Interviewer: The target is a bacterial Cupin 2 conserved barrel domain protein.

Target sequence: MAVKEMKKIPVQPVSVGKGAFIQILIGAEEAPHFFMRRFIIEPKGHIPKHTNTVEHEQLVLRGKGRIGIGDEIFTVKKDDVLFIPANMPHWYENIGDEPFEFLCLIPNKEDKMQLLD

Starting minibinder: QFTDYEYIRELYEAYKYGDKEEFYSLLEAFRKNTDNETLKEIVDQMLEYLERNENADPEDIRKMLALLFQFIA

Modelled complex:
């Protein structure tokens, strides 16, 4: 299916964190090389500090977030782009009153996630 | 008990080292313990595939693992 409406694609909770949801826009059933996902973090929601063995390329779609990447902390908003290297500790939190949403691309390969606290 | 991400990690390790008995055991435990219905459906599909295919192609297993990997935060 070449064109899909995002609103018709299922949204699921993220297995870790609070008030965090993931939507697989273009995933393993279609994509040979990388997955395109949308994350939605509700007000007062977060994804805890962790590492992955794959890199992440991200674009903020809506809202305001505070993001930890390594030892640095950033405030991000719509149209900001993020790069998270493989094995780099990172975390996200919504600091606004509306959903914090970002597009996320990861490679289609083995990923070992490790929670850090 | 393992979180969902720990199950996915251990499944990948069992697959990588070719430990078929551990892989199956992890799938059964994952199905039993996860609260995530989408992940449970994927695990059910993997278990059905393995039950029907005594000599499962490792590439098919890798493709099924990709269905789990896409959900890793």
């Amino acid at each position: 299916m070449a064109v899909k409406e995002m609103k018709k694609i299922p949204v699921q909770p993220v297995s870790v964190g609070k008030g965090a949801f993931i939507q697989i826009l273009i995933g393993a059933e279609e994509a040979p090389h990388f997955f395109m996902r949308r994350f939605i973090i509700e007000p007062k929601g977060h994804i805890p500090k962790h590492t992955n063995t794959v890199e992440h390329e991200q674009l903020v779609l809506r809202g305001k977030g505070r993001i930890g990447i390594g030892d640095e902390i950033f405030t991000v908003k719509k149209d900001d782009v993020l790069f998270i290297p493989a094995n780099m500790p990172h975390w996200y939190e919504n600091i606004g009153d509306e959903p914090f949403e970002f597009l996320c691309l990861i490679p289609n390969k083995e990923d070992k996630m490790q929670l850090l606290d | 008990q393992f979180t969902d991400y720990e199950y996915i990690r251990e499944l990948y390790e069992a697959y990588k080292y070719g430990d078929k008995e551990e892989f199956y055991s992890l799938l059964e435990a994952f199905r039993k313990n996860t609260d995530n219905e989408t992940l449970k459906e994927i695990v059910d599909q993997m278990l059905e595939y393995l039950e029907r295919n005594e000599n499962a192609d490792p590439e098919d297993i890798r493709k099924m693992l990709a269905l789990l990997f896409q959900f890793i935060a």

Designer: All structures and binding effects here are computed predictions that only experiments could confirm.

Interviewer: What does Arg9Asn do, in the binder's first helix?

Designer: It is far superior by the score and becomes the incumbent. Like arginine, asparagine rests against target Lys112, but it adds a hydrogen bond to the backbone of target Met113. That bond, and perhaps removing a positive charge beside a lysine, may explain the gain. Elsewhere, binder Ala73 gains contact with Met113, while binder Asp4 loses its hydrogen bond to target Ser15.

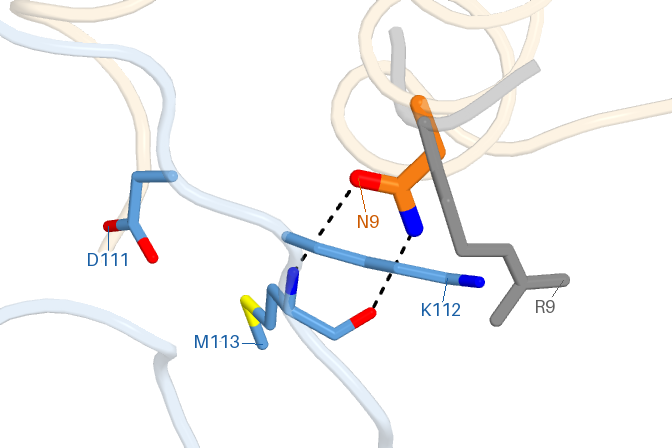
Arg9Asn is shown with the old side chain gray, the new one orange, and target Asp111, Lys112 and Met113 blue. The close-ups each come from a single predicted structure, whose polar contacts are dashed; the discussion ignores those that don't recur across predictions.

Interviewer: How about Asn36Tyr + Glu37Leu + Ala73Leu?

Designer: The score is about level, so the incumbent stays. Binder loop residue 36 moves from target Gln12 to Pro13 and Ser15, and binder residue 37 loses its backbone hydrogen bond to Gln12. The terminal leucine newly reaches target Val14, Phe39 and His50, and its backbone bonds to target His56. Gains and losses may cancel.

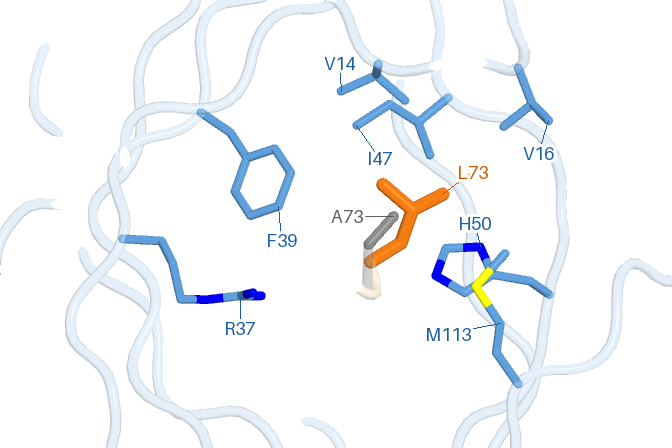
Ala73Leu is shown with target Val14, Phe39, His50 and Met113.

Interviewer: And Tyr12His + Phe69His + Ala73Arg?

Designer: This candidate is far inferior by the score. In the incumbent, binder Tyr12 and Phe69 lie against the target loop around Glu110, and Ala73 touches target Met113. The candidate has no reliable placement on the target, so I cannot describe new contacts or blame one change.

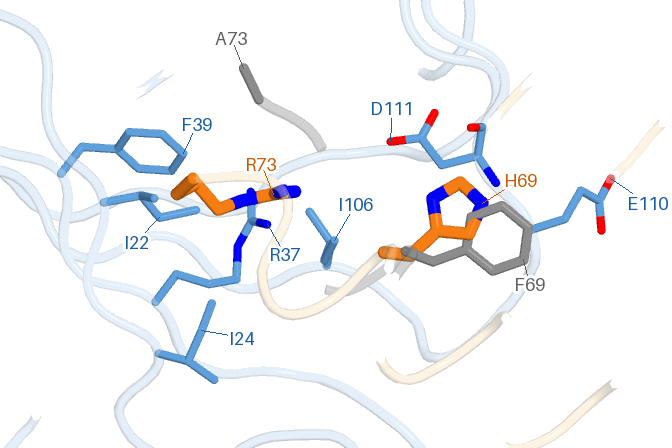
Ala73Arg + Phe69His is laid onto the earlier pose, with target Arg37, Phe39 and Glu110.

Interviewer: What happens with Ile72His, in the binder's tail?

Designer: It is superior by the score and is carried forward. Histidine keeps isoleucine's packing against target Asp111 and Met113, and the backbone bond to target Arg37. Its polar ring also hydrogen-bonds to the Asp111 backbone, which an isoleucine side chain cannot do, and that plausibly helps. Binder Arg62 gains a bond to target Asn108 too.

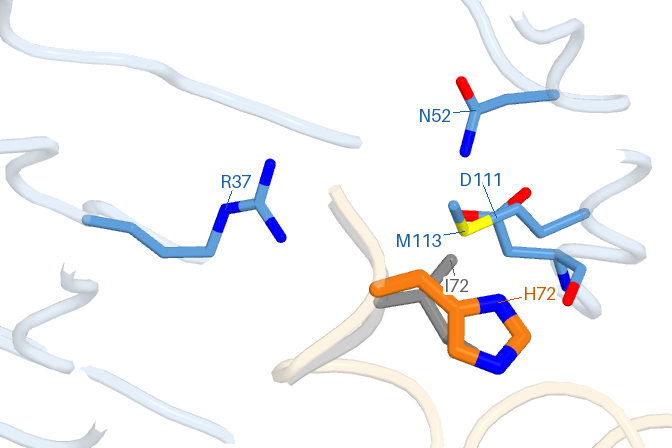
Ile72His appears with target Arg37, Asp111 and Met113.

Interviewer: What about Phe69Glu, in the fourth helix?

Designer: It roughly ties by the score and is not kept. Phenylalanine lies against target Lys109 and Glu110, whereas glutamate lies against Glu110 and Asp111 and bonds to the latter's backbone. The bond may offset losing the ring and placing a negative charge among acidic residues.

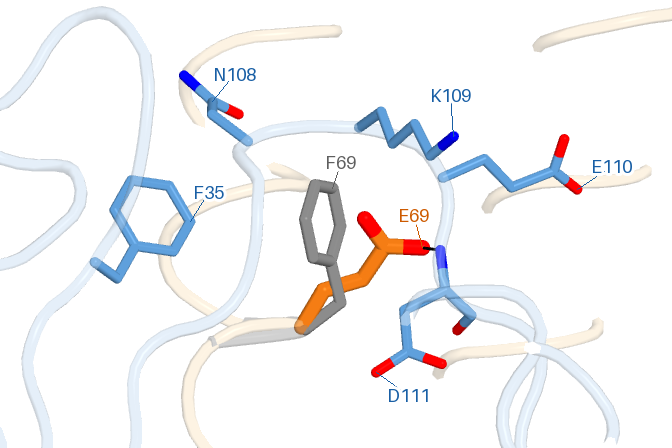
Phe69Glu is drawn with target Lys109, Glu110 and Asp111.

Interviewer: How does Ala66Gly + Phe69Tyr + Phe71Ile fare?

Designer: By the score it is far inferior, and its binding geometry is uncertain. Binder Ala66 only grazes the target, but glycine could loosen the fourth helix. Replacing binder Phe71 also removes a ring that sits against target Gln12 and Ile24. Neither explanation is isolated here.

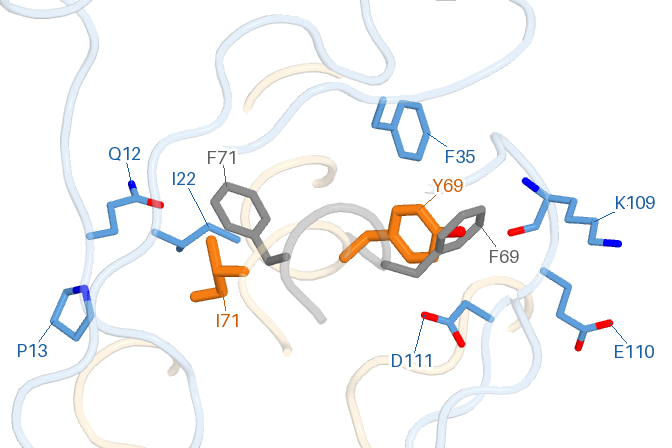
Phe69Tyr + Phe71Ile is shown with target Gln12, Ile22, Lys109 and Glu110.

Interviewer: And Tyr5Ile + Glu13Gln + Phe69Ile?

Designer: That is also far inferior by the score, with no dependable model of the complex. It gives up the binder's Tyr5 ring against target Val16, Met113 and Leu115, its Glu13 salt bridge to target Lys112, and its Phe69 ring. Any of these losses could matter.

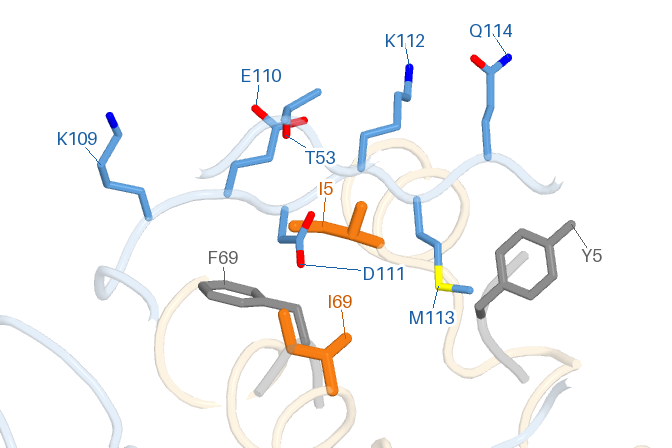
Tyr5Ile + Phe69Ile is overlaid on the earlier pose, with target Lys109, Glu110 and Met113.

Interviewer: What does Phe69Leu do alone?

Designer: It leaves the design far inferior by the score. The ring's contacts with target Lys109 and Glu110 give way to an unresolved arrangement. Since glutamate is tolerated here, an aromatic ring is not essential, and the contacts don't explain why leucine costs so much.

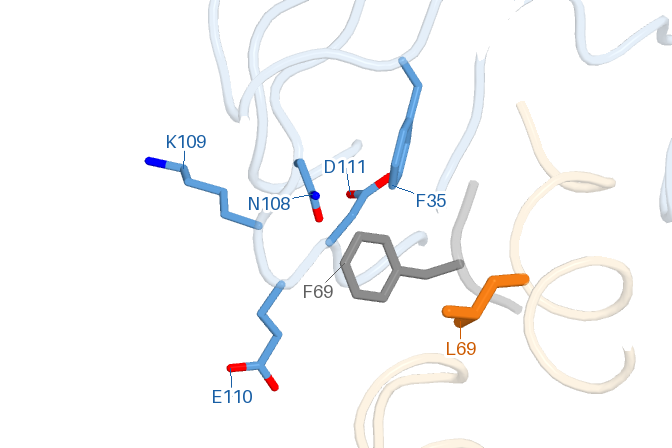
Phe69Leu appears with target Phe35, Lys109 and Glu110.

Interviewer: And Ala73Ser, at the end of the chain?

Designer: The score rates it far inferior. Alanine touches target His50 and Met113 while its backbone bonds to target Asn52. A hydroxyl may be poorly suited to that largely nonpolar contact, but the serine candidate cannot be placed firmly enough to tell.

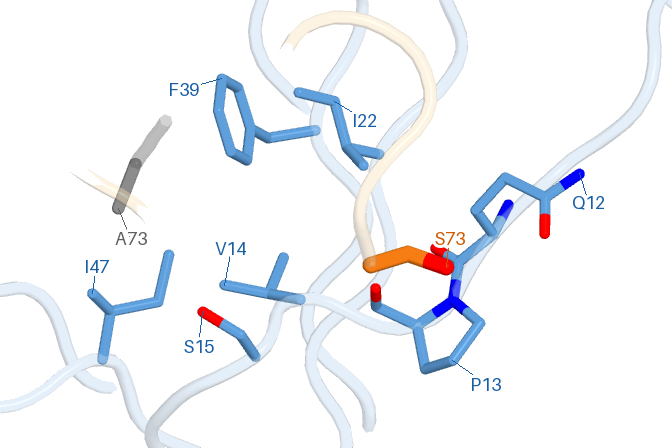
Ala73Ser is laid onto the earlier pose, with target Val14, Phe39 and Ile47.

Interviewer: What comes of Asn9Glu?

Designer: It is far inferior to the incumbent by the score. Glutamate still touches target Lys112, but the bond to the target's Met113 backbone disappears. Asparagine's amide can donate a hydrogen bond and a carboxylate cannot, which may matter more than having an opposite charge near the lysine.

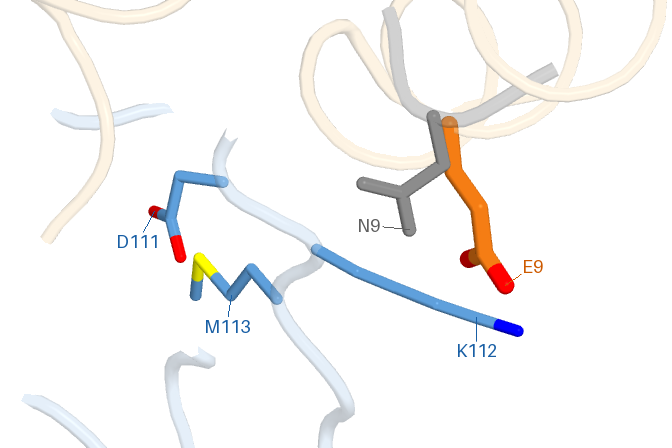
Asn9Glu is drawn with target Asp111, Lys112 and Met113.

Interviewer: How about Tyr12Met, in the first helix?

Designer: The score is essentially unchanged, so tyrosine stays. Methionine preserves the contact with target Glu110 and adds one with Asp111, suggesting that this position does not need a ring.

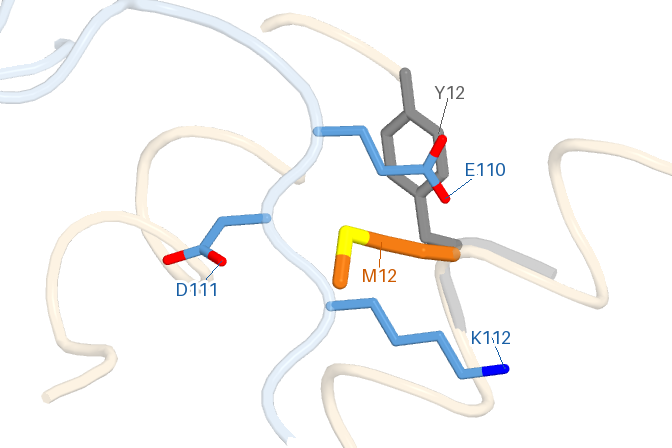
Tyr12Met is shown with target Glu110, Asp111 and Lys112.

Interviewer: What about Ala66Val + Leu67Ile + Gln70Met?

Designer: This candidate comes out far inferior by the score and has no trustworthy docked position. Binder Leu67 normally rests on target Ala28 and Glu29. Binder Gln70 lies against target Ile24 and Phe35 and hydrogen-bonds to the Ala28 backbone. Methionine lacks that amide, and valine and isoleucine branch close to the backbone, which helices tend to dislike. Either effect could contribute.

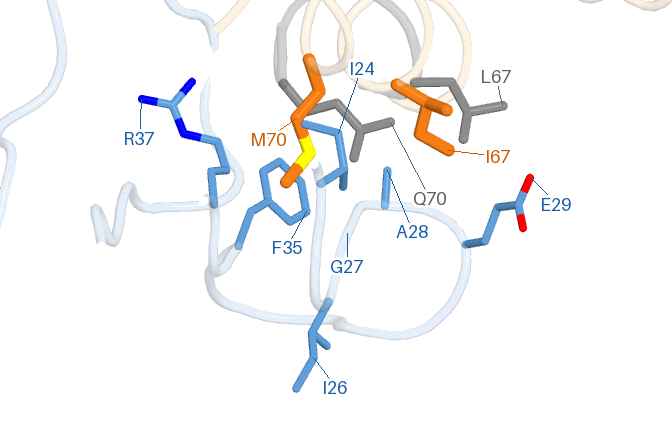
Gln70Met + Leu67Ile is overlaid on the earlier pose, with target Ile24, Ala28, Glu29 and Phe35.

Interviewer: And Tyr5Gln + Phe69Tyr + Ala73Leu?

Designer: It is inferior by the score, despite several new contacts. Binder Tyr69 adds target Phe35 and a hydrogen bond to Asn108, and binder Leu73 adds target Val14, Ile47 and a backbone bond to His56. Binder Gln5, however, keeps only target Met113, losing Val16 and Leu115. That lost hydrophobic coverage may outweigh the gains, though the changes are not separated.

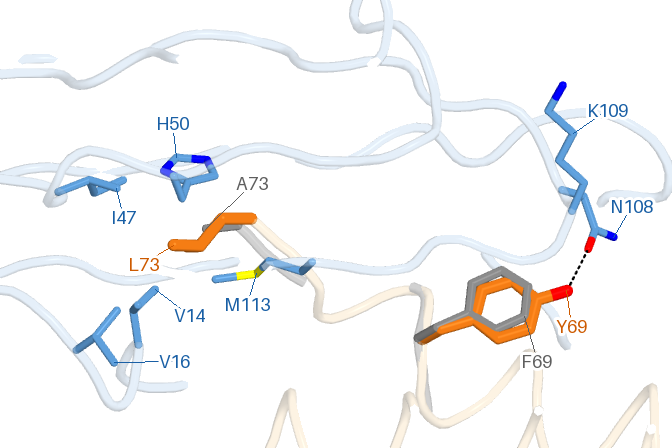
Ala73Leu + Phe69Tyr appears with target Val14, Ile47, His50 and Asn108.

Interviewer: What does Asn9Ala do?

Designer: By the score, it is far inferior. Alanine retains contact with target Lys112 but has no side-chain group to bond with the target's Met113 backbone. Because it introduces no charge, it points more directly to that bond as asparagine's contribution.

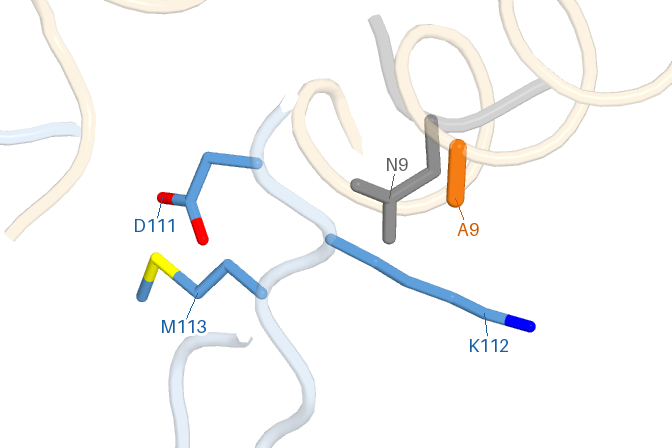
Asn9Ala is shown with target Asp111, Lys112 and Met113.

Interviewer: How does Tyr5Lys + Phe71Ile + Ala73Ile compare?

Designer: It ranks far inferior by the score, and where it would sit is unclear. It removes the binder rings that cover target Val16, Leu115 and Ile24, and enlarges the alanine next to target His50. Lost packing and crowding are both possible causes.

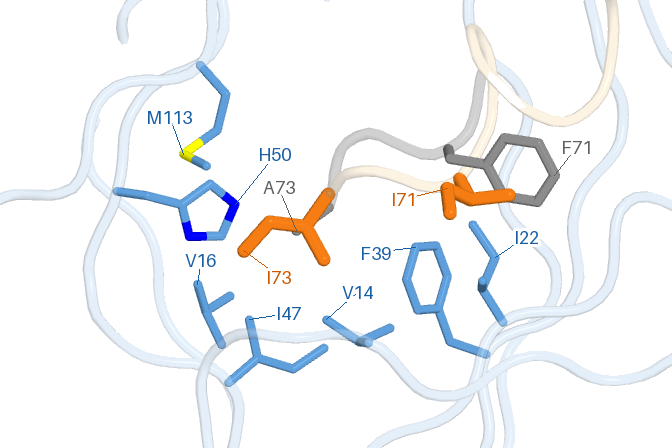
Ala73Ile + Phe71Ile is drawn with target Ile22, Phe39, His50 and Met113.

Interviewer: And Asn9Met?

Designer: Methionine is far inferior by the score, with no reliable complex to inspect. It lacks the amide that bonds to the target's Met113 backbone, so the result fits the pattern of arginine, glutamate and alanine, none of which makes that bond.

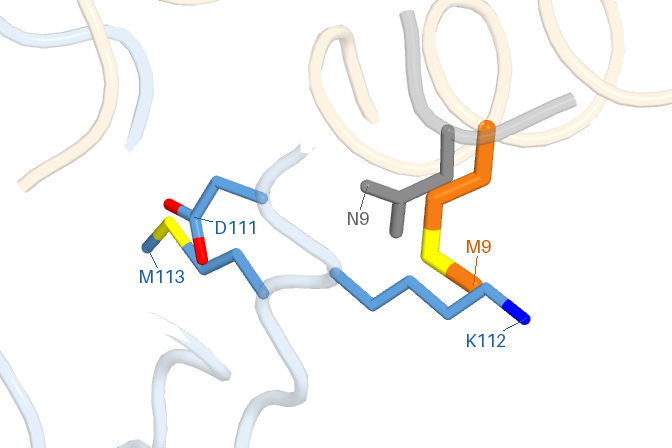
Asn9Met appears with target Asp111, Lys112 and Met113.

Interviewer: What happens with Tyr12Ser + Ala66Arg + Phe69Glu?

Designer: The combination is superior by the score and becomes the incumbent. Binder Ser12 hydrogen-bonds to target Glu110, where tyrosine only packed. Where alanine hardly reached the target, Arg66 lies along target Phe35, Lys109 and Glu110 and bonds to the Lys109 backbone. Binder Glu69 again bonds to the target's Asp111 backbone, though close to the like charge of Glu110. Binder residues 36 to 38 also regain contact with target Gln12. Phe69Glu alone is about neutral, so the gain seems to need at least one companion change, perhaps arginine easing the local negative charge.

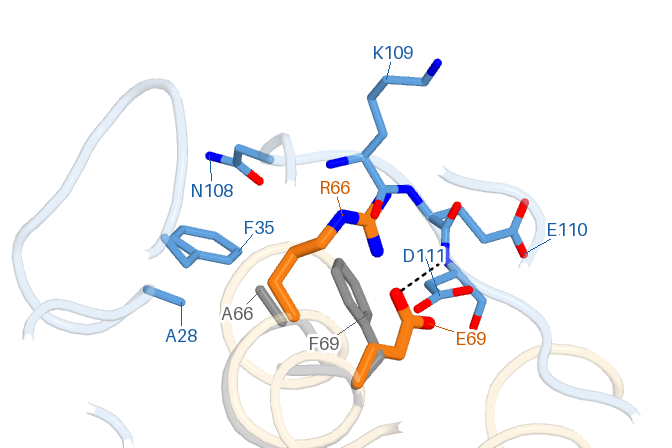
Phe69Glu + Ala66Arg is shown with target Phe35, Lys109, Glu110 and Asp111.

Interviewer: Which design is best overall?

Designer: The one carrying Arg9Asn + Tyr12Ser + Ala66Arg + Phe69Glu + Ile72His. It is far superior to the start by the score, and its interface is predicted with confidence.

Final sequence: QFTDYEYINELSEAYKYGDKEEFYSLLEAFRKNTDNETLKEIVDQMLEYLERNENADPEDIRKMLRLLEQFHA

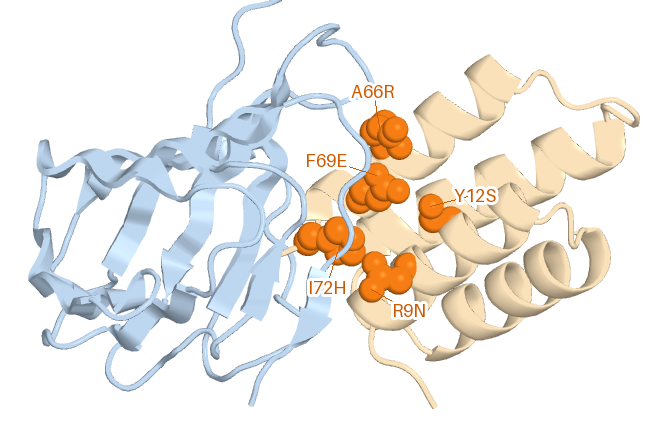
The whole final complex shows the target in pale blue, the binder in pale orange, and side chains that differ from the start as orange spheres.

Interviewer: What does this target want from a binder?

Designer: The predictions favor polar side chains that hydrogen-bond to the target's backbone from Lys109 to Met113. The clearest cases are binder Asn9 and His72, each supported by a single change. Binder Ser12, Arg66 and Glu69 are favored as a group along the same stretch.

They also favor keeping binder Tyr5 over target Val16, Met113 and Leu115, binder Phe71 against target Gln12, Ile22 and Ile24, and the amide of binder Gln70 at target Ala28, although these positions are only changed in combinations. The binder's last few residues hold target Arg37 and Asn52 through their backbone. At binder position 73, alanine suffices, and leucine fits without a demonstrated gain.

The predictions argue against replacing binder Asn9, placing leucine at 69 or serine at 73, and stripping several aromatic contacts at once. Extra contacts do not by themselves improve predicted binding, but every change or combination carried forward adds a hydrogen bond to that one stretch of target backbone.